# Designing a minibinder against an Acidobacteriota phosphatase-domain protein

The target is a tyrosine specific protein phosphatases domain-containing protein from Acidobacteriota.

Target sequence: MDMTWITSRIAVGGGIWNEENMQELVRKGVTHIIDMQIEFDDRPLAEPHGVYVLYNPTDDDFQIKPPELFQRGVDFALEALSDDESKVYIHCAAGVHRAPMMTLAIMRVLGWSLEKAKDLIQTRRYVVDFADCYVESVERFMEIYERAQPETTR

Starting binder: MSEEERRLAKARAIFYATVGIRLFAYLKRRGPEGAREAAEEFLEEEFEEFIRDNPGIDAEEFRRELGKWFDDFFEAFKRWLERQ

A model of the two together, with the target as the first chain:
Amino acid sequence: MDMTWITSRIAVGGGIWNEENMQELVRKGVTHIIDMQIEFDDRPLAEPHGVYVLYNPTDDDFQIKPPELFQRGVDFALEALSDDESKVYIHCAAGVHRAPMMTLAIMRVLGWSLEKAKDLIQTRRYVVDFADCYVESVERFMEIYERAQPETTR
Amino acid sequence: MSEEERRLAKARAIFYATVGIRLFAYLKRRGPEGAREAAEEFLEEEFEEFIRDNPGIDAEEFRRELGKWFDDFFEAFKRWLERQ
């Protein structure tokens, strides 16, 4: 299974291709999945295992992504992480572009600076390739997100 | 792991990311008749170009890895078709 832990509770990786992959995720304690793929959908494979899935598809077309994409992923991840036993797997097909982009947004919302979040993700998962437009998409979302927050909610 | 090994590993990962999306789009447009053979041909052309562009990659090892990846990919595509 192509999976990398970024923190003790957040992992990034590639596709969940078969039952063996799903069983490995469950054995590693994954309770929540954010599926960023437009091409495939984890939900049929995940359903028998009692793992929660957010289907949050986007193309890997190197275009600016709408803030709503990040808001869905952030809301799901924050709800999951409110339970100390939960662990979140964010993935696309290869874990190179789309999943790191979504993970960046989640880490930003959790209080990481842009530089520190990018550095940790890239160091832990060296195959990650942060496209400039995807990073810009995350930062545009963060401007909207921060404006919507009450005074100091982090 | 050396800097060169990291660079080659990243190149392979990018291959899966970019070629996977294009292969899915191709098969979706083309339809299911003869899809496996068409997909194999598409992938062979992409593989040959990739190896030419990345001479440090062990072609035989990557071809084996790609074959396993493709078997999984194509089973997922068939499941996607069943739900359309």
């Amino acid at each position: 299974m192509d999976m990398t832990w970024i923190t003790s509770r957040i992992a990034v990786g590639g596709g969940i291709w078969n039952e063996e992959n799903m069983q490995e995720l469950v054995r590693k304690g994954v309770t929540h999945i954010i599926d960023m793929q437009i091409e495939f959908d984890d939900r049929p494979l995940a359903e028998p295992h009692g793992v929660y899935v957010l289907y949050n598809p986007t193309d890997d077309d190197f275009q600016i992504k709408p803030p709503e994409l990040f808001q869905r992923g952030v809301d799901f991840a924050l709800e999951a992480l409110s339970d100390d036993e939960s662990k979140v797997y964010i993935h696309c097909a290869a874990g190179v572009h789309r999943a790191p982009m979504m993970t960046l947004a989640i880490m930003r919302v959790l209080g990481w600076s842009l530089e520190k979040a990018k550095d940790l993700i890239q160091t832990r998962r060296y195959v990650v390739d942060f496209a400039d437009c995807y990073v810009e998409s995350v930062e545009r979302f963060m401007e909207i997100y921060e404006r919507a927050q009450p005074e100091t909610t982090r | 792991m050396s800097e060169e090994e990291r660079r080659l590993a990243k190149a392979r990962a990018i291959f899966y990311a970019t070629v996977g999306i294009r292969l899915f789009a191709y098969l979706k447009r083309r339809g299911p008749e003869g899809a496996r053979e068409a997909a194999e041909e598409f992938l062979e052309e992409e593989f040959e170009e990739f190896i030419r562009d990345n001479p440090g990659i062990d072609a035989e090892e990557f071809r084996r890895e790609l074959g396993k990846w493709f078997d999984d990919f194509f089973e997922a595509f068939k499941r996607w078709l069943e739900r359309q």

All structures and binding effects here are computed predictions, untested by experiment.

## Helix 1 and its partners on the target

Round 1 applies A13I, Y16S and F73M to the starting binder, our first template, and the result is expected to be a much weaker binder. In the template, A13 sits against target V127, Y16 grazes target A94, and F73 rests on target W17 and F40. The variant has no reliable pose, so crowding at position 13 and lost aromatic packing are only possible explanations.

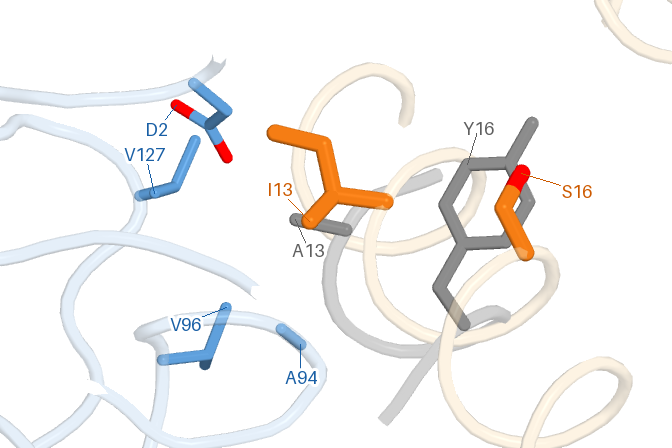
A13I and Y16S near target A94, V96 and V127, with old side chains gray, new ones orange and target residues blue. These views use one predicted model apiece and draw its polar contacts as dashes; a bond that most other predictions lack is treated as absent in the text.

Round 2 tries I21E and F24L, and a weaker binder is expected. Binder I21 lies near the target's acidic E39, D59 and D60, while binder F24 lies against target E39 and F40. A glutamate might be repelled here, but the variant cannot be placed with confidence.

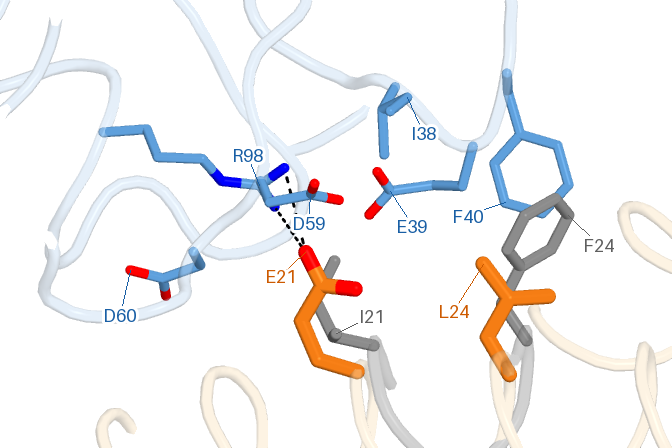
I21E and F24L beside target E39, F40, D59 and D60.

In round 3, R6A with F24I is expected to make a much weaker binder. The template's R6 leans on target Y126, so both changes shrink side chains that make contacts. Without a dependable pose, their effects cannot be traced.

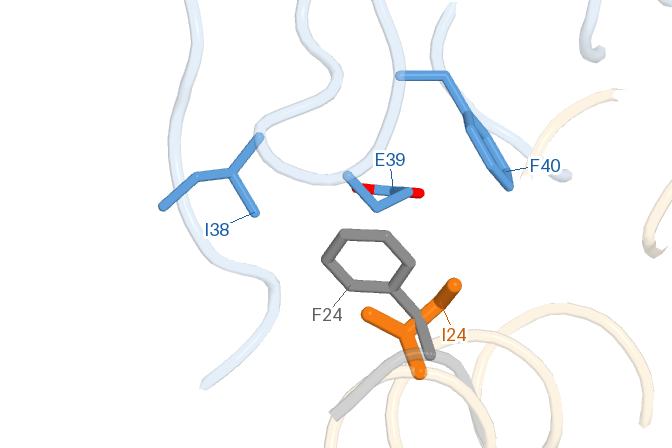
F24I with target I38, E39 and F40.

## The middle of helix 1 and the target's E39 loop

Round 4 combines A17G, I21A and F77R, for what is expected to be a weaker binder. All three positions originally touch the target lightly. Binder A21 now meets target E39, and binder R77 hydrogen bonds to the backbone of target I16 and W17. However, the binder shifts, losing its K10 hydrogen bond to target V128, its A13 contact with target V127 and its F24 contact with target E39. These losses may outweigh the gains.

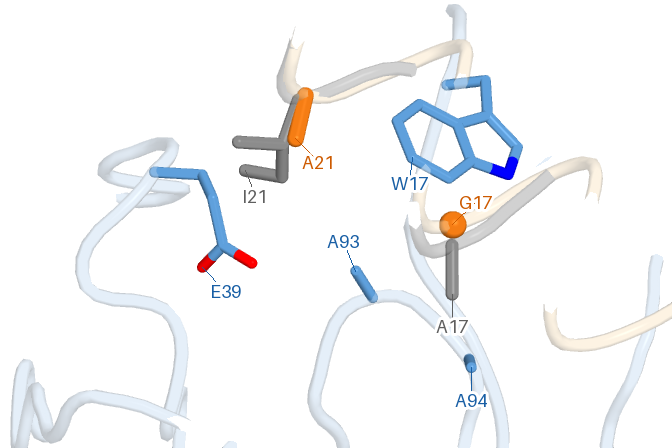
I21A and A17G near target W17, E39, A93 and A94, with the old binder laid onto the new pose.

Round 5 combines G20S and F24Y, for what is expected to be a much stronger binder. Where glycine makes no lasting contact, binder S20 brushes target E39 and A93. Binder Y24 trades packing on target F40 for I38 and hydrogen bonds to that residue's backbone, while binder F77 and W80 settle onto F40. Either added hydroxyl could help, and replacing glycine may also steady the helix. This design becomes the template.

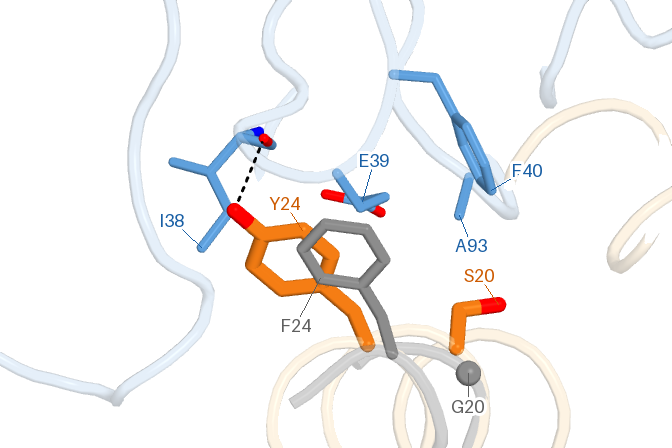
F24Y and G20S among target I38, E39, F40 and A93.

With T18I and Y24F, round 6 is expected to bind about as well as the template, which is kept. Binder position 18 has no persistent contact before or after. The hydrogen bond to target I38 disappears, along with the packing of binder F77 and W80, suggesting that these contacts are dispensable.

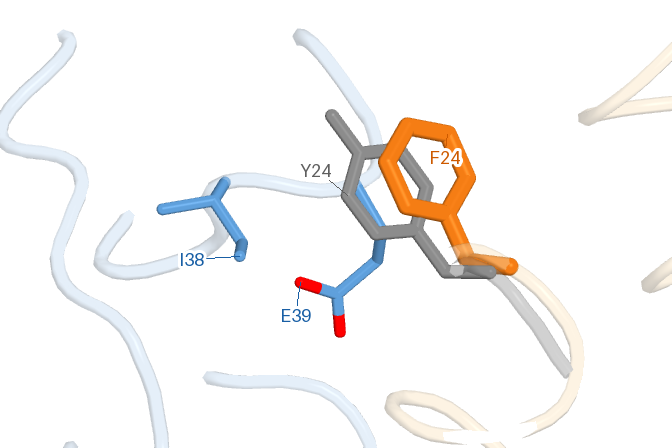
Y24F beside target I38 and E39.

Round 7 makes T18I, I21V and Y24F, and a stronger binder is expected. Only I21V separates it from round 6, so valine accounts for the difference in this setting. The template's I21 presses against target I38, D60 and R98, whereas V21 only skims that region. Binder A17 gains contact with target V96, binder F24 covers target E39 and F40, and binder I18 just reaches target H97. The shorter side chain may let the helix seat better. All three changes enter the template.

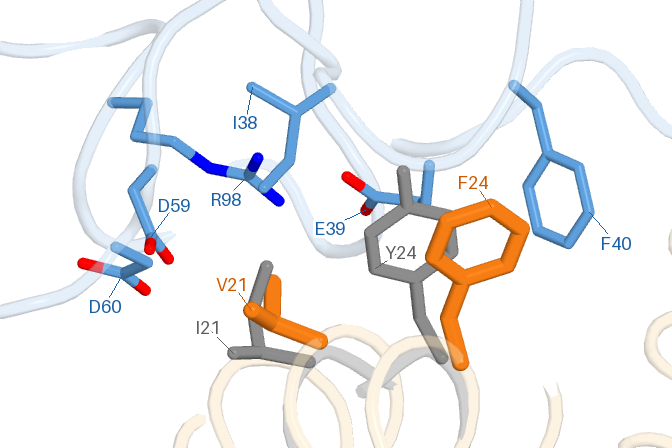
I21V and Y24F near target I38, E39, F40, D60 and R98.

## The start of helix 1 and the target's Y126 to D129 loop

Round 8, with M1Q, I14M and A76D, is expected to give a much weaker binder. Template residues M1, I14 and A76 contact target Y126, D129 and the W17/F40 pair, respectively. The variant adopts a different pose, with its M14 on target W17 and its Q1 and D76 disengaged. A charged aspartate plausibly suits the aromatic pair poorly, though no single change is isolated.

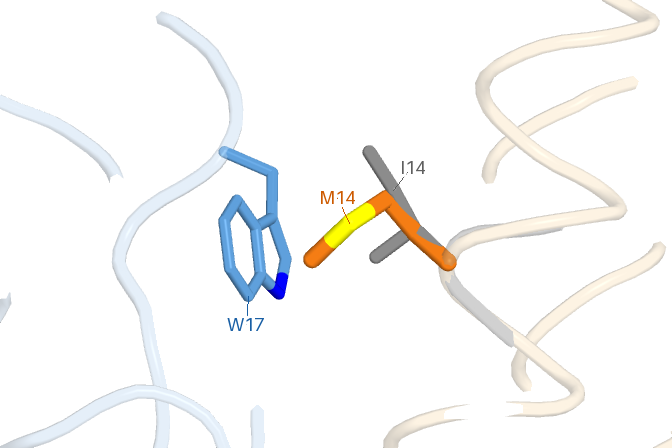
I14M and target W17, with the old binder laid onto the new pose.

K10A and F24Y follow in round 9, and the expectation is a much weaker binder. Binder K10 lies along target V127, hydrogen bonds to the V128 backbone and forms a salt bridge with D129. Alanine keeps only a faint touch on V127, and the pose shifts. Since tyrosine at binder position 24 is tolerated earlier, losing the lysine is the likelier cause.

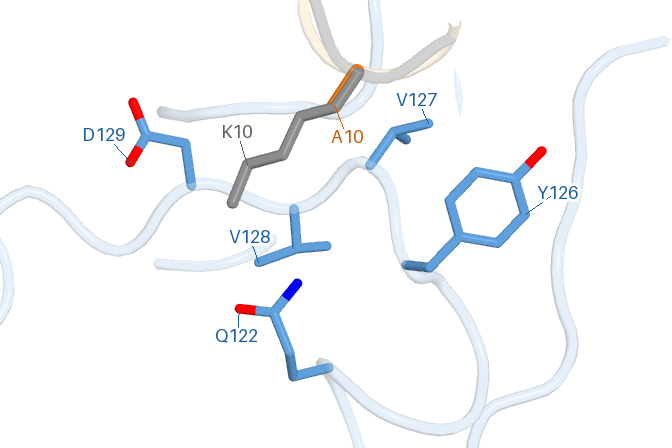
K10A beside target V127, V128 and D129.

## Binder position 20 and target E39

Round 10 introduces S20G, F24Y and E45R, which together are expected to make a much weaker binder. In this template, S20 hydrogen bonds to target E39, and E45 on helix 2 has no regular partner on the target. Glycine cannot supply that side-chain bond, but the variant's placement is too uncertain to confirm a cause.

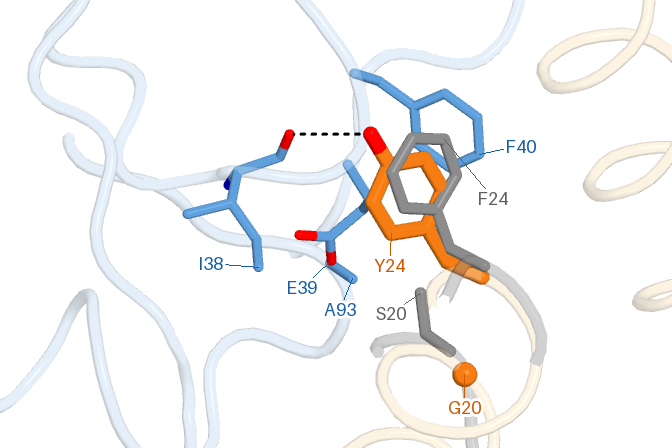
F24Y and S20G near target I38, E39, F40 and A93.

Round 11 pairs S20G with E46Q, and this too is expected to be a much weaker binder. The hydrogen bond to target E39 is gone, while binder position 46 makes no lasting contact in either form. Taken with round 10, this suggests that the serine matters, although S20G is never tested alone.

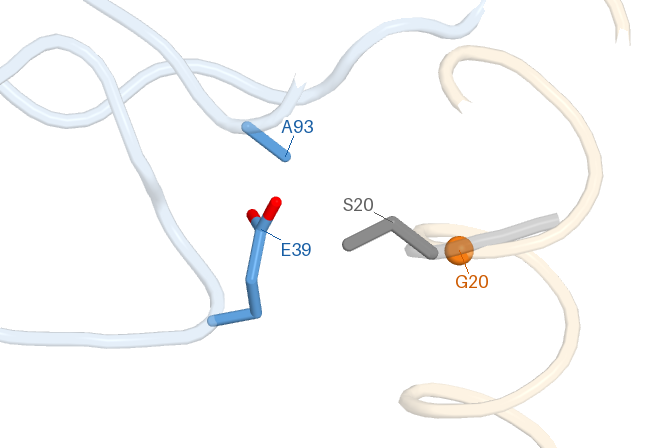
S20G with target E39 and A93.

## Helices 1 and 3 across the binding face

In round 12, A13L and A76R yield what is expected to be a much weaker binder. Binder L13 reaches target V96 as well as V127. Binder R76 stays on target W17 and F40, adding backbone hydrogen bonds to target I16 and D41 and a salt bridge to D42. Yet the binder loses its K10 salt bridge and I14 packing at target D129, and its A17 contact with V96. Larger side chains may be lifting helix 1 from its seat.

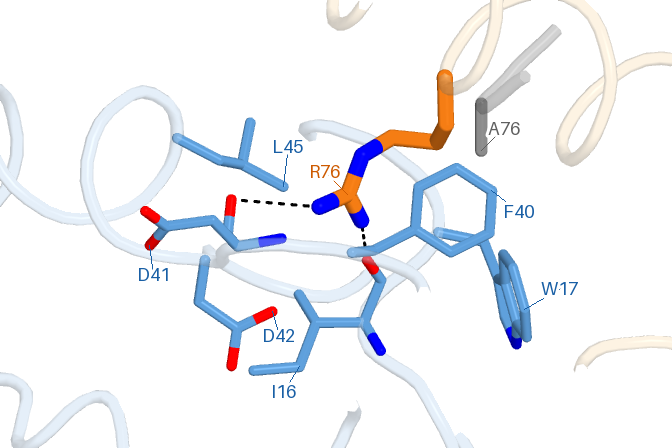
A76R among target I16, W17, F40, D41 and D42.

Round 13 tests Y16N and S20P, and a much weaker binder is expected. Binder Y16 has only a glancing contact with target A94. Proline lacks the hydroxyl that bonds to target E39 and tends to break helices, making it a reasonable suspect, though no trustworthy pose emerges.

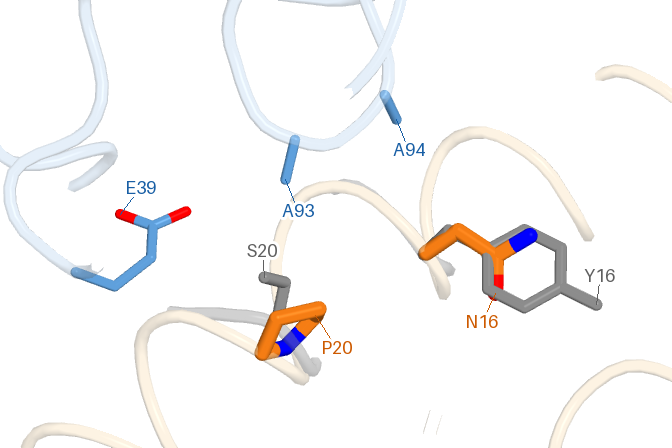
S20P and Y16N near target E39, A93 and A94.

The round 14 design, carrying K10F, V21M and F73I, is expected to be a much weaker binder. Binder F10 still lies against target V127 and D129 but cannot make lysine's polar bonds. Binder M21 extends onto the acidic target D59 and D60, and binder I73 keeps target W17 while losing F40. Each could contribute.

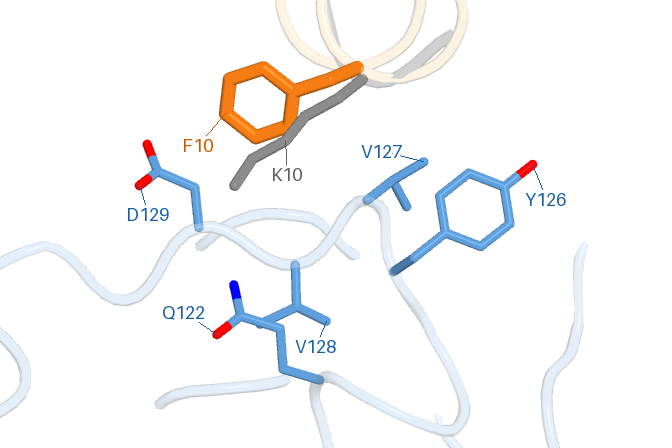
K10F beside target V127, V128 and D129.

K10R, A76W and W80R make up round 15, with a much weaker binder expected. Binder position 10 keeps its charge, and the replaced W80 only grazes target E39. Tryptophan may be too large where binder A76 meets target W17 and F40, but the modelled pose is too doubtful to tell.

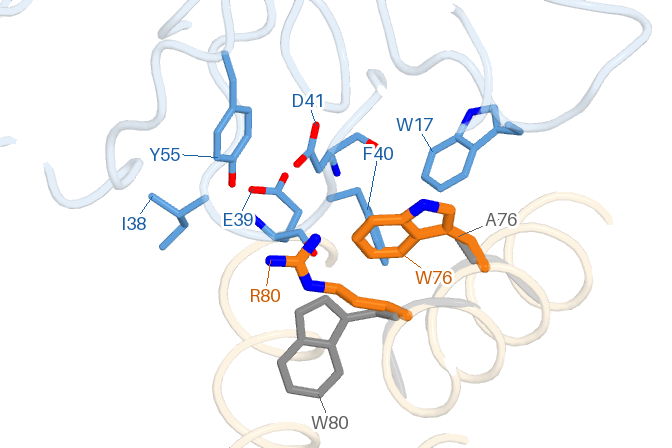
A76W and W80R near target W17, E39 and F40, with the variant laid onto the earlier design's pose.

## Helix 1 from target Y126 to A93

Round 16 brings M1N, A9E and W69L, and is expected to give a weaker binder. Binder E9 adds a hydrogen bond to target Y126, but position 1 lets go of that ring and position 69 loses its light touch on target W17. The binder's K10 salt bridge and F73 contact with W17 also vanish, perhaps costing more than the new contacts return.

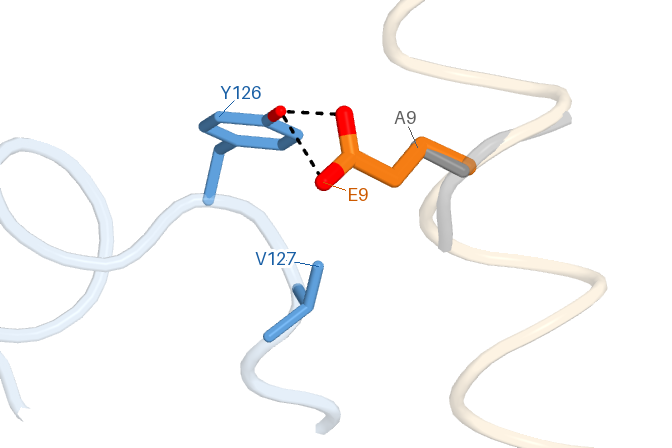
A9E with target Y126 and V127.

For round 17, A13V and W80Y are expected to produce a much weaker binder. No convincing pose is available to explain it. Still, isoleucine, leucine and valine at binder position 13 all accompany large predicted losses, hinting at little room against target V127, though each comes with other changes.

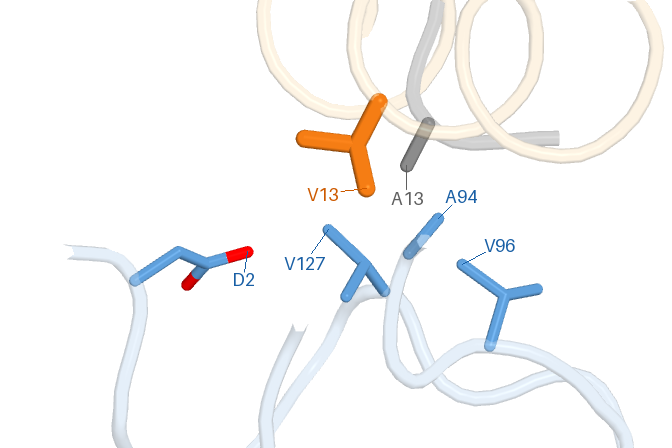
A13V near target A94, V96 and V127.

Round 18 makes M1L, A9F and S20T, and the expectation is a weaker binder. Binder L1 and F9 both keep contact with target Y126. Binder T20 rests against target E39 and A93 without serine's hydrogen bond, so its extra methyl group may misalign the hydroxyl.

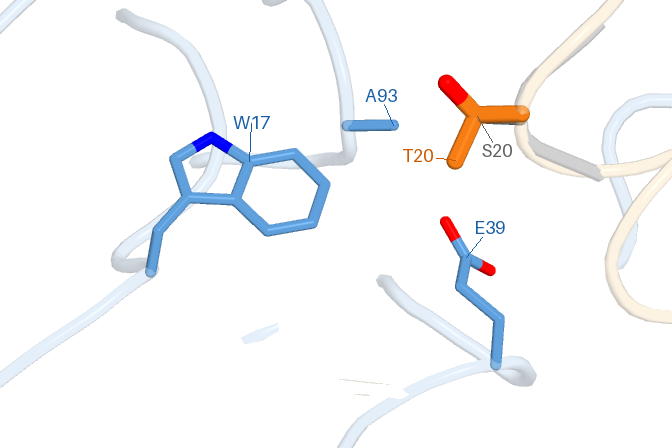
S20T with target W17, E39 and A93.

## The whole interface

The best design overall comes from round 7 and is expected to be a much stronger binder than the start. It carries T18I, G20S and I21V, with position 24 back to phenylalanine, and its interface is predicted with confidence.

Final binder: MSEEERRLAKARAIFYAIVSVRLFAYLKRRGPEGAREAAEEFLEEEFEEFIRDNPGIDAEEFRRELGKWFDDFFEAFKRWLERQ

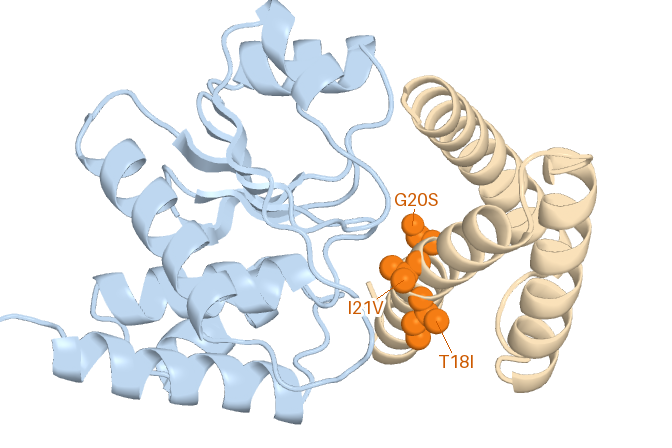
The final complex, with the target pale blue, the binder pale orange and side chains that differ from the start as orange spheres.

On binder helix 1, the predictions favor lysine at 10 to bond with target V128 and D129, serine at 20 to bond with target E39, and a compact valine at 21. They favor an aromatic ring at 24 against the target's E39 loop. Alanines at 13 and 17 fit against target V127 and V96, while binder I14 meets target D129 and binder M1, R6 and A9 gather around target Y126.

On helix 3, the favored design covers target W17 and F40 with an aromatic F73 and a small A76. Binder D72 and R79 add contacts to W17, and binder R83 reaches target P44.

Because the changes come in groups, the cautions are inferences. The predictions disfavor bulk at binder position 13, bulk or charge at 76, acid at 21, aliphatic side chains at 24, and replacing K10 or S20. They also disfavor new contacts gained at the expense of those that hold helix 1 in place.